The target here is a DUF982 domain-containing protein from the Rhizobium/Agrobacterium group, and the site to be covered poses a mixed chemical problem. Much of it is oily: V38, L53, L57 and V58 lie in helices and present aliphatic side chains, with T61 adding a small, partly polar one. Beside them, the chain's first residues form a loop, S2 to V5, whose backbone can hydrogen-bond as well as offer valine side chains. A single acid, E39, supplies charge. A binder must therefore bury grease, satisfy exposed backbone and answer one negative charge at once.

Target sequence: MSVVVTTSASWRAPVLIRIGFGSSEAVRSPSEALDYLVERWPREVGDHHKIALHKCLVATTGAIPVEVAREAFISAAIEAYVLA

The binder is a nanobody, numbered sequentially along the chain shown. Its first CDR contributes R32, which forms a salt bridge with target E39. In CDR2, I52, I54, V55 and Y57 cover L53, L57 and V58, while F59 rests on T61. In CDR3, V102 and V104 pair their backbones with the target's loop, and R101, L103 and Y111 all contact V4.

Starting binder sequence: QVQLVESGGGLVQTGGSLRLSCAASGRTSSLRTVGWFRQAPGKEREFVSSIILIVDYPFYANSVKGRFTISRDNAKNTVYLQMNSLKAEDTAVYYCAASRRVLVNGGDESYYDYWGQGTQVTVSS

Computed backbone of the complex, before any changes:
């Protein structure tokens, strides 16, 4: 895995995404979201992608609520056309 | 495939400042985290600071918070450690290390793939 964290709380509800033509995938936490944002995200980097990287990282440190990172991740998924 | 070269070490009086540099070469686009570790004689190597490159997010050991600042040149390939208010206990060989992984709380040296040879910092009265 390209992201290493010691702990990460899960979101109350997963975010469903589809990258490419495969099945949809459930993303359950900021640390899982970071793996997608870093390694599997569509090539075009937008403003919401940058915000989601930052918010998910900060959430894994415990500095902000995990649900704030969830909202940022959803916005990035909409921007990238991967929200299922 | 990645080489790291530290520089900027030296002899300085207590209360003084030094800036360490870590210059990376080779396949640097694979790097995600850069960290600084230090080892004093007779002690185990310990975490000092790290930075997650994609977001420029820093981490610090408690013993250096408020005195040391890690940063990166926007041109990339060089990470700095600004060391202020130096104390005798800061005397050590300082190592730059890099990981291909995003390390949240990057204090576990086993996750670092590449290491420099170290630069000596000596703080005297």

Everything said here about binding, structures and outcomes alike, is computed from predicted structures, and none of it has been measured. Each candidate is compared with the parent, meaning the best design so far.

The first candidate changes I to M at position 52, in CDR2. The modelled interface deteriorates sharply, and the parent stays. In the parent, I52 lies against target L57; with M52 the model settles on no dependable placement, so no new contact can be read. Both side chains are oily, so greasiness alone is not enough. Methionine's longer, more flexible chain may suit this spot less well.

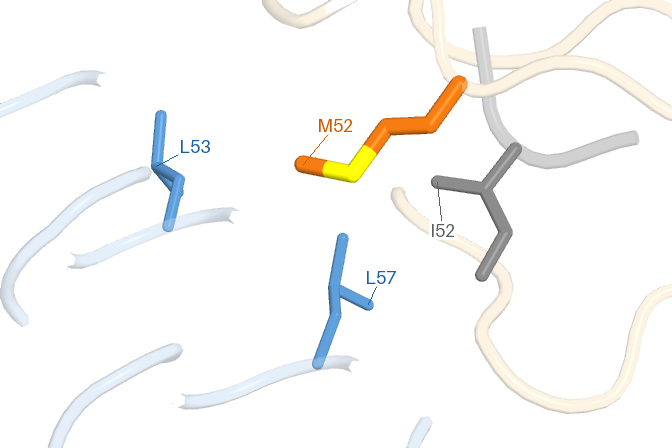
I to M at position 52, with the old side chain in gray, the new one in orange and target residues L53 and L57 in blue. Dashes in these pictures mark polar contacts in a single prediction; the text counts only contacts that most of the models share.

The next candidate pairs V to A at position 102 with Y to F at position 111, both in CDR3. The modelled interface deteriorates sharply, so neither substitution is kept. V102 normally hydrogen-bonds through its backbone to the backbone of S2 and V4 while its side chain touches V3 and V38; Y111 contacts V4. The variant has no reliable pose to compare. Alanine offers less oily surface, which may contribute, but the pair cannot be separated.

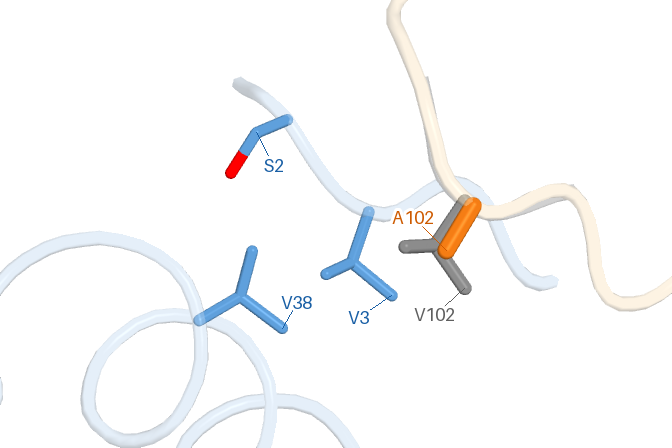
V to A at position 102, laid onto the earlier design's pose, near target residues S2, V3 and V38.

Now V becomes I at position 55 in CDR2, and L becomes P at position 103 in CDR3. Again the modelled interface is far worse, and the parent is unchanged. V55 sits on target L53 and L103 on V4, but the double variant gives no trustworthy view of either contact. Proline stiffens a backbone, a plausible source of trouble in a loop, though the added bulk of I55 could matter too.

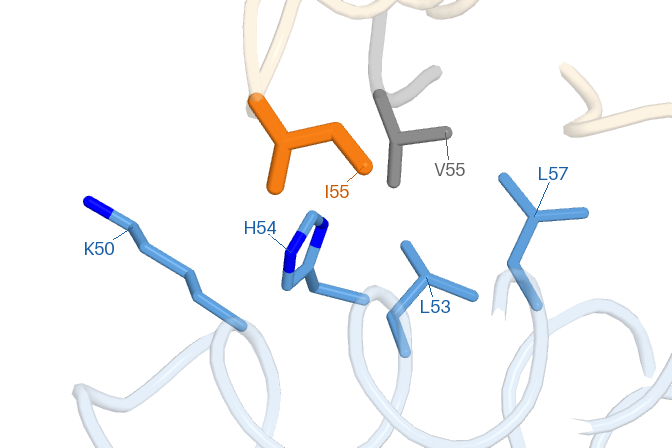
V to I at position 55, near target residues K50, L53, H54 and L57.

Another double candidate carries R to G at position 32 and V to P at position 102. The modelled interface deteriorates badly, and both edits are dropped. The parent's R32 holds a salt bridge to E39, and glycine has no charge with which to replace it. At 102, proline lacks the backbone N–H that other residues have, which may disturb pairing with S2 and V4. Either loss could hurt; this test does not say which dominates, and the new pose is too uncertain to help.

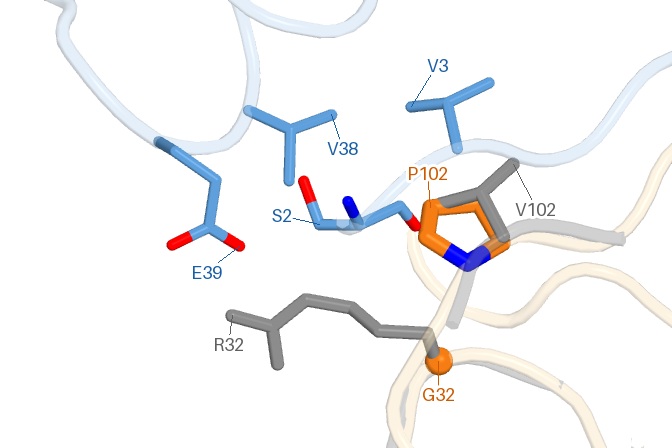
R to G at position 32 and V to P at position 102, laid onto the earlier design's pose, near target residues S2, V3, V38 and E39.

With V to G at position 102, one substitution stands alone. The modelled interface deteriorates sharply, and V102 remains in the parent. Here the cause is isolated: glycine keeps a backbone that could in principle pair with S2 and V4, but it has no side chain to set against V3 and V38. Losing that oily contact, along with glycine's extra flexibility, is a reasonable inference for the decline, although the variant's own placement is unresolved.

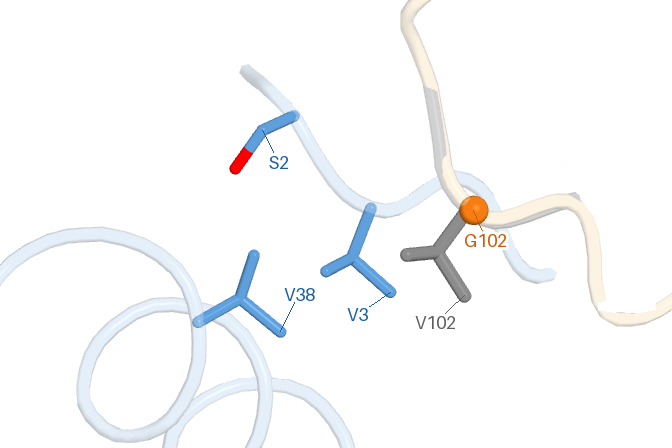
V to G at position 102, laid onto the earlier design's pose, near target residues S2, V3 and V38.

Position 104, also in CDR3, is tested by V to M. The modelled interface becomes much worse, and the parent keeps its valine. V104 pairs backbone to backbone with target V4, and its side chain reaches V5 and L57. Methionine is still oily, so the likelier difficulty is its greater length in a place that valine fills compactly. No dependable contacts are available for M104 to confirm this.

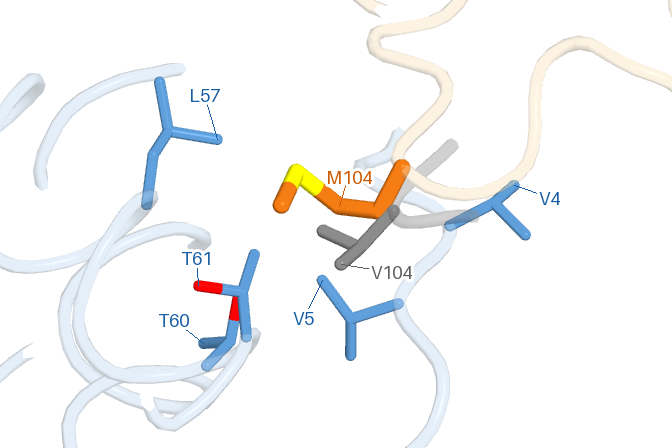
V to M at position 104, near target residues V4, V5, L57, T60 and T61.

The following candidate combines Y to W at position 57 with V to Y at position 102. Its modelled interface deteriorates sharply, leaving the parent as it was. Y57, in CDR2, covers target L57 and V58, while V102 pairs with the loop backbone and touches V3 and V38. Both replacements are larger aromatic residues, and crowding is a fair guess. Which of them causes it stays open, since the prediction places neither side chain confidently.

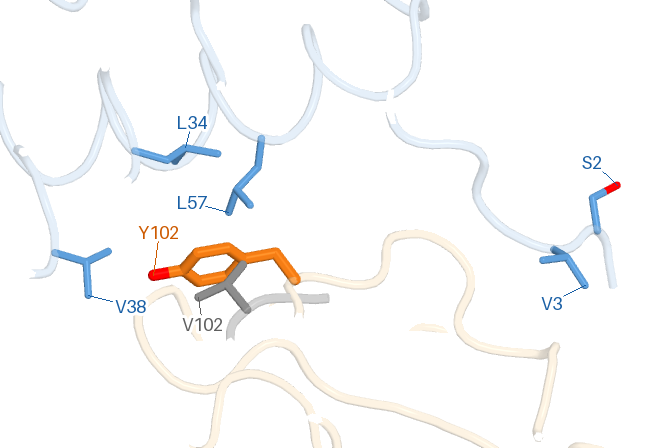
Y to W at position 57 and V to Y at position 102, near target residues S2, V3, L34, V38 and L57.

F to L at position 59 and L to S at position 103 are introduced together. The result is a far poorer modelled interface, and neither change is carried forward. F59 rests on target T61 from CDR2, and L103 meets V4 from CDR3. The first edit gives up an aromatic ring; the second swaps an oily side chain for a small polar one, poorly matched to a valine. Either might be responsible, and the variant's pose is too unsure to show more.

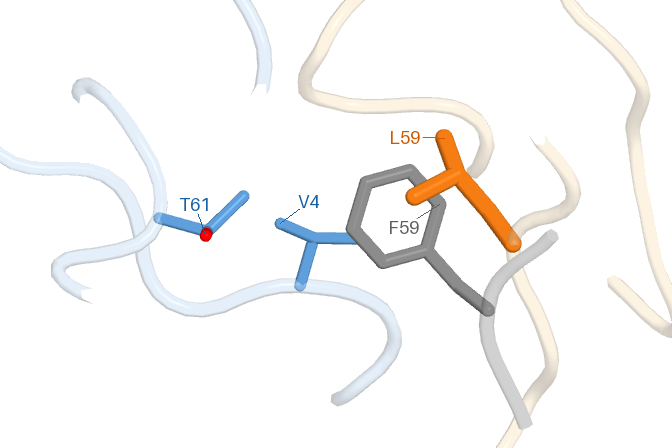
F to L at position 59 and L to S at position 103, near target residues V4 and T61.

V to D at position 55 is a single substitution of a quite different kind. The modelled interface deteriorates sharply, and V55 stays. The parent's valine sits on target L53. Aspartate is about the same size but carries a negative charge, so the probable cost is placing that charge beside an oily leucine that cannot compensate it. The model offers no firm placement for D55.

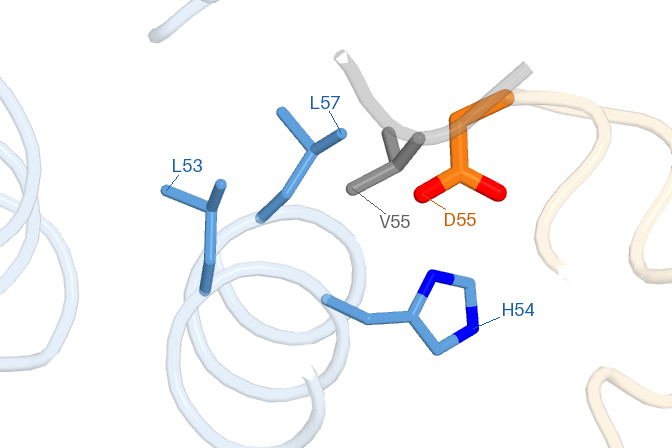
V to D at position 55, near target residues L53, H54 and L57.

Two neighbouring CDR3 strands of contact change when V becomes I at position 102 and V becomes F at position 104. The modelled interface deteriorates sharply, and the parent is retained. Both original valines pair their backbones with the target's loop; the side chain of V102 meets V3 and V38, and that of V104 meets V5 and L57. Isoleucine is a modest enlargement and phenylalanine a large one, so F104 is the stronger suspect, but the pairing leaves this unproven.

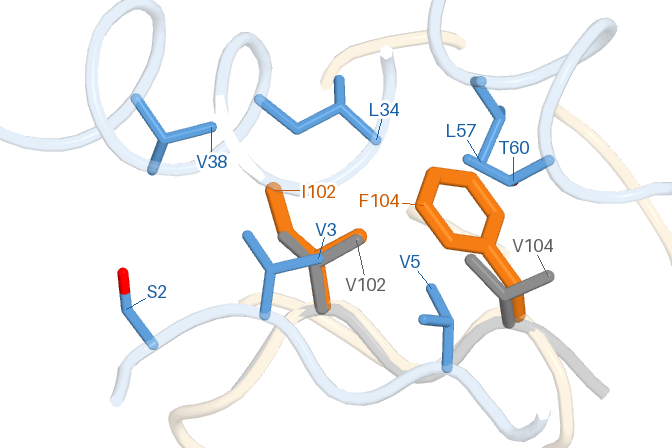
V to I at position 102 and V to F at position 104, laid onto the earlier design's pose, near target residues S2, V3, V5, L34, V38, L57 and T60.

The next candidate has I to V at position 54 in CDR2 and V to I at position 102 in CDR3. This time the modelled interface improves, and both substitutions enter the parent. I102 keeps the backbone bonds to S2 and V4 and the contacts with V3 and V38. V54 touches L53 only lightly, where I54 had a fuller contact, but it also grazes V38. The contacts do not explain the gain, and the two edits must share it. They do show that I102 can be accommodated in this setting.

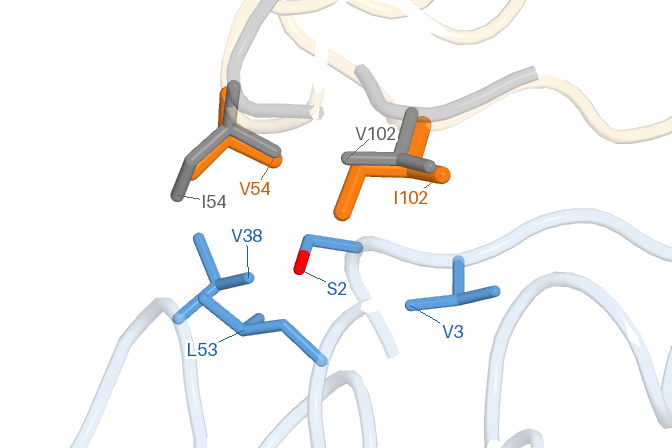
I to V at position 54 and V to I at position 102, near target residues S2, V3, V38 and L53.

On this new parent, V becomes L at position 55 and Y becomes E at position 111. The modelled interface deteriorates sharply, so both are discarded. V55 now lies against both L53 and L57, and Y111 still meets V4. Leucine preserves the oily character, whereas glutamate brings a negative charge to a valine contact, which makes E111 an obvious suspect. The leucine's different shape cannot be cleared, however, without a separate test or a dependable pose.

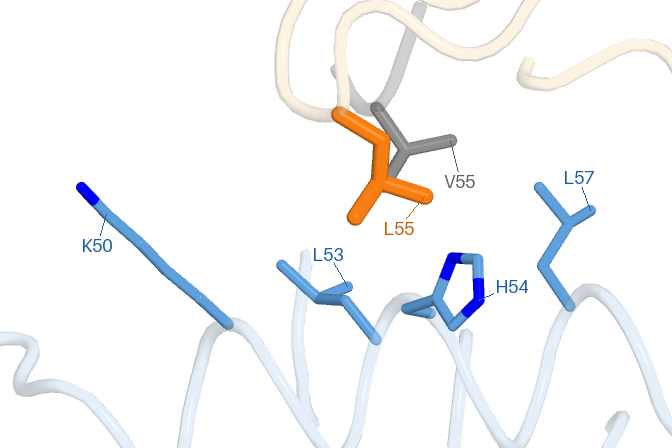
V to L at position 55, near target residues K50, L53, H54 and L57.

I to R at position 102 follows as a lone substitution. The modelled interface becomes far worse, and I102 is kept. That isoleucine pairs through its backbone with S2 and V4 while its side chain touches V3 and V38. Arginine is long and positively charged, so it probably pays a price for sitting among those valines. Its actual position in the variant is not predicted with confidence.

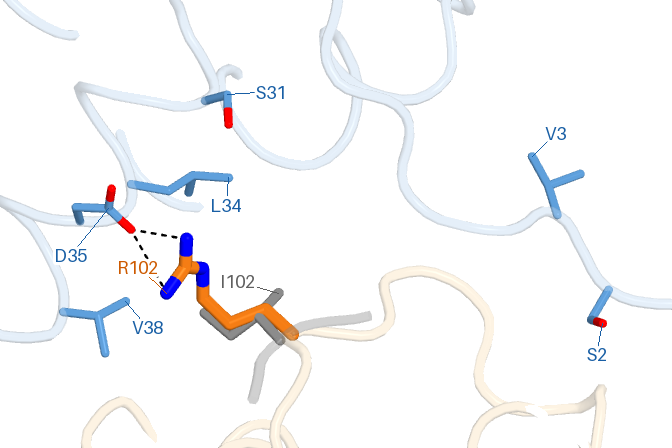
I to R at position 102, near target residues S2, V3, S31, L34, D35 and V38.

F to L at position 59 returns, now by itself. The modelled interface again deteriorates sharply, and the phenylalanine stays. L59 has no steady contact with the target, whereas F59 rests on T61. Elsewhere, V55 loses L57 and V104 loses T60, although V104 gains L57. The smaller, non-aromatic side chain probably reaches T61 less well. In this parent, the leucine alone is enough to do the damage.

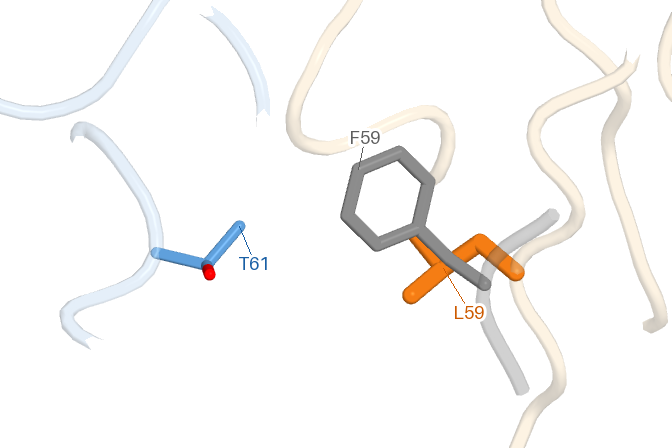
F to L at position 59, near target residue T61.

At position 111, Y is replaced by H. The modelled interface improves, and H111 joins the parent. Both the old and the new residue contact V4, so the contact list does not account for the gain. Histidine is smaller than tyrosine yet still aromatic, which may let it keep this contact with less bulk. As the only edit here, it does earn the credit for the predicted improvement.

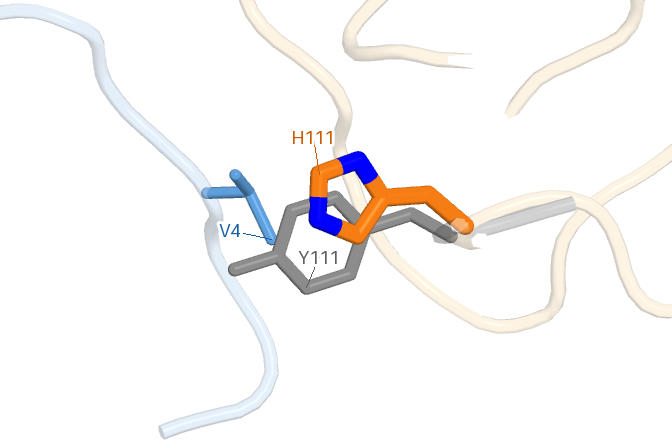
Y to H at position 111, near target residue V4.

I to R at position 102 is then tried again, this time with H111 in place. The modelled interface deteriorates sharply once more, and the parent does not change. I102 still pairs with the backbone of S2 and V4 and covers V3 and V38. The same inference applies: a long charged side chain is a poor substitute for an oily one here. The new histidine does not rescue it, and R102 again lacks a dependable placement.

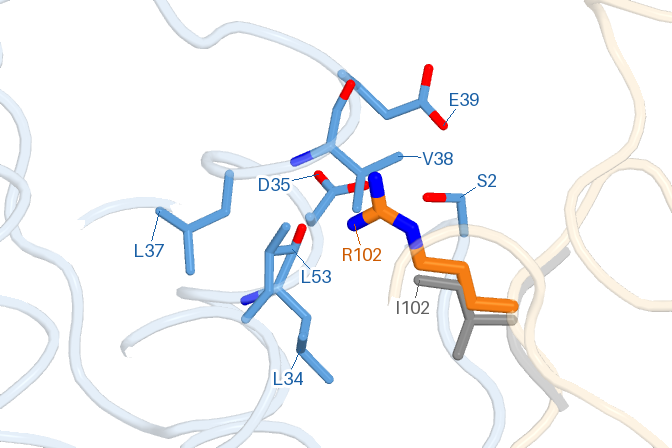
I to R at position 102, laid onto the earlier design's pose, near target residues S2, L34, D35, L37, V38, E39 and L53.

F to Y at position 59 adds only a hydroxyl group to the ring. Even so, the modelled interface is far worse, and F59 remains. The contact with T61 is no longer steady, Y57 loses V58, and V104 loses both T60 and T61. Since the aromatic ring is retained, the added polar group is the likely irritant, either through its size or through its need for water or a hydrogen-bonding partner.

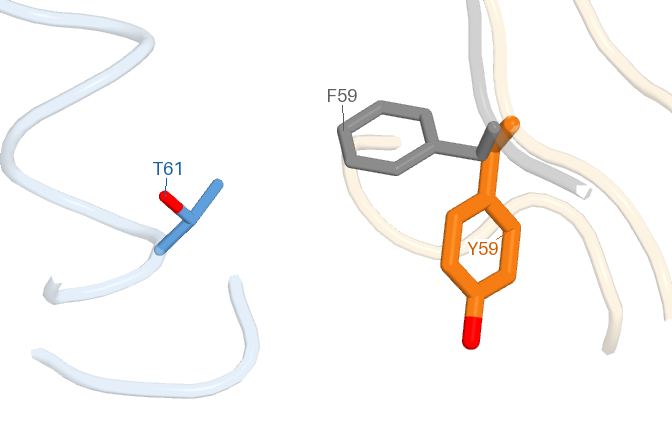
F to Y at position 59, near target residue T61.

The next candidate joins I to V at position 52 with L to I at position 103. The modelled interface improves, and both substitutions are carried forward. V52 still lies against L57, and I103 still meets V4, while I102 loses its contact with V38. Nothing in these contacts explains the gain. Both edits exchange one aliphatic side chain for another, so the oily character is preserved, but the credit belongs to the pair.

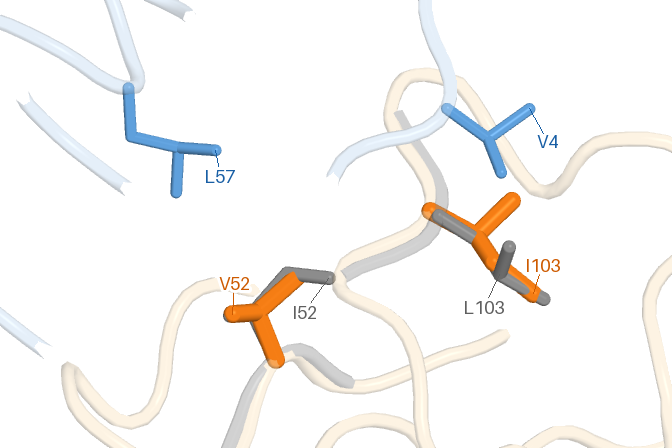
I to V at position 52 and L to I at position 103, near target residues V4 and L57.

That last parent is the overall best, carrying V52, V54, I102, I103 and H111. Its modelled interface is far better than the starting design's, though the prediction is only moderately confident.

Final binder sequence: QVQLVESGGGLVQTGGSLRLSCAASGRTSSLRTVGWFRQAPGKEREFVSSIVLVVDYPFYANSVKGRFTISRDNAKNTVYLQMNSLKAEDTAVYYCAASRRIIVNGGDESHYDYWGQGTQVTVSS

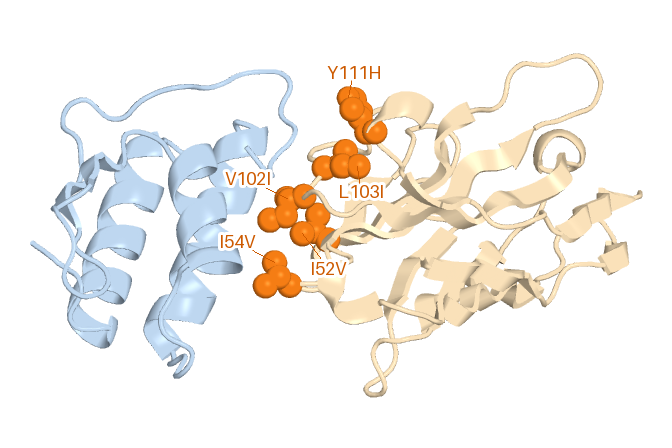
The whole final complex, with the target in pale blue, the binder in pale orange and the side chains that differ from the start as orange spheres.

What the predictions favor for this target is a compact, oily surface whose CDR3 backbone pairs with the target's first residues. Position 102 is central: it needs an aliphatic side chain against V3 while its backbone bonds to S2 and V4. Valine and isoleucine both serve in parents, glycine and arginine fail alone, and alanine, proline and tyrosine fail only in company. Position 104 favors valine; methionine fails alone, and phenylalanine is doubtful. Position 103 wants an aliphatic residue against V4, with proline and serine suspect. At 111, histidine is preferred to tyrosine, while phenylalanine and glutamate remain unresolved.

In CDR2, position 59 calls for phenylalanine specifically, since leucine and tyrosine each fail alone. Position 55 favors valine beside L53: aspartate is clearly disfavored, but isoleucine and leucine were tested only alongside other edits. Position 52 accepts isoleucine or valine and not methionine, and valine at 54 is acceptable alongside I102. Y57 covers H54, L57 and V58 and is best left alone, though tryptophan was never tested separately. R32 matches the charge of E39, a sensible feature to keep even though its loss was never isolated. R101, which contacts S2 and V4, was not varied at all. Above all, the predictions advise against putting charge into the oily contacts at 55 and 102, and against assuming that a similar side chain will be tolerated: at 52, 59 and 104, small changes were enough to spoil the modelled interface.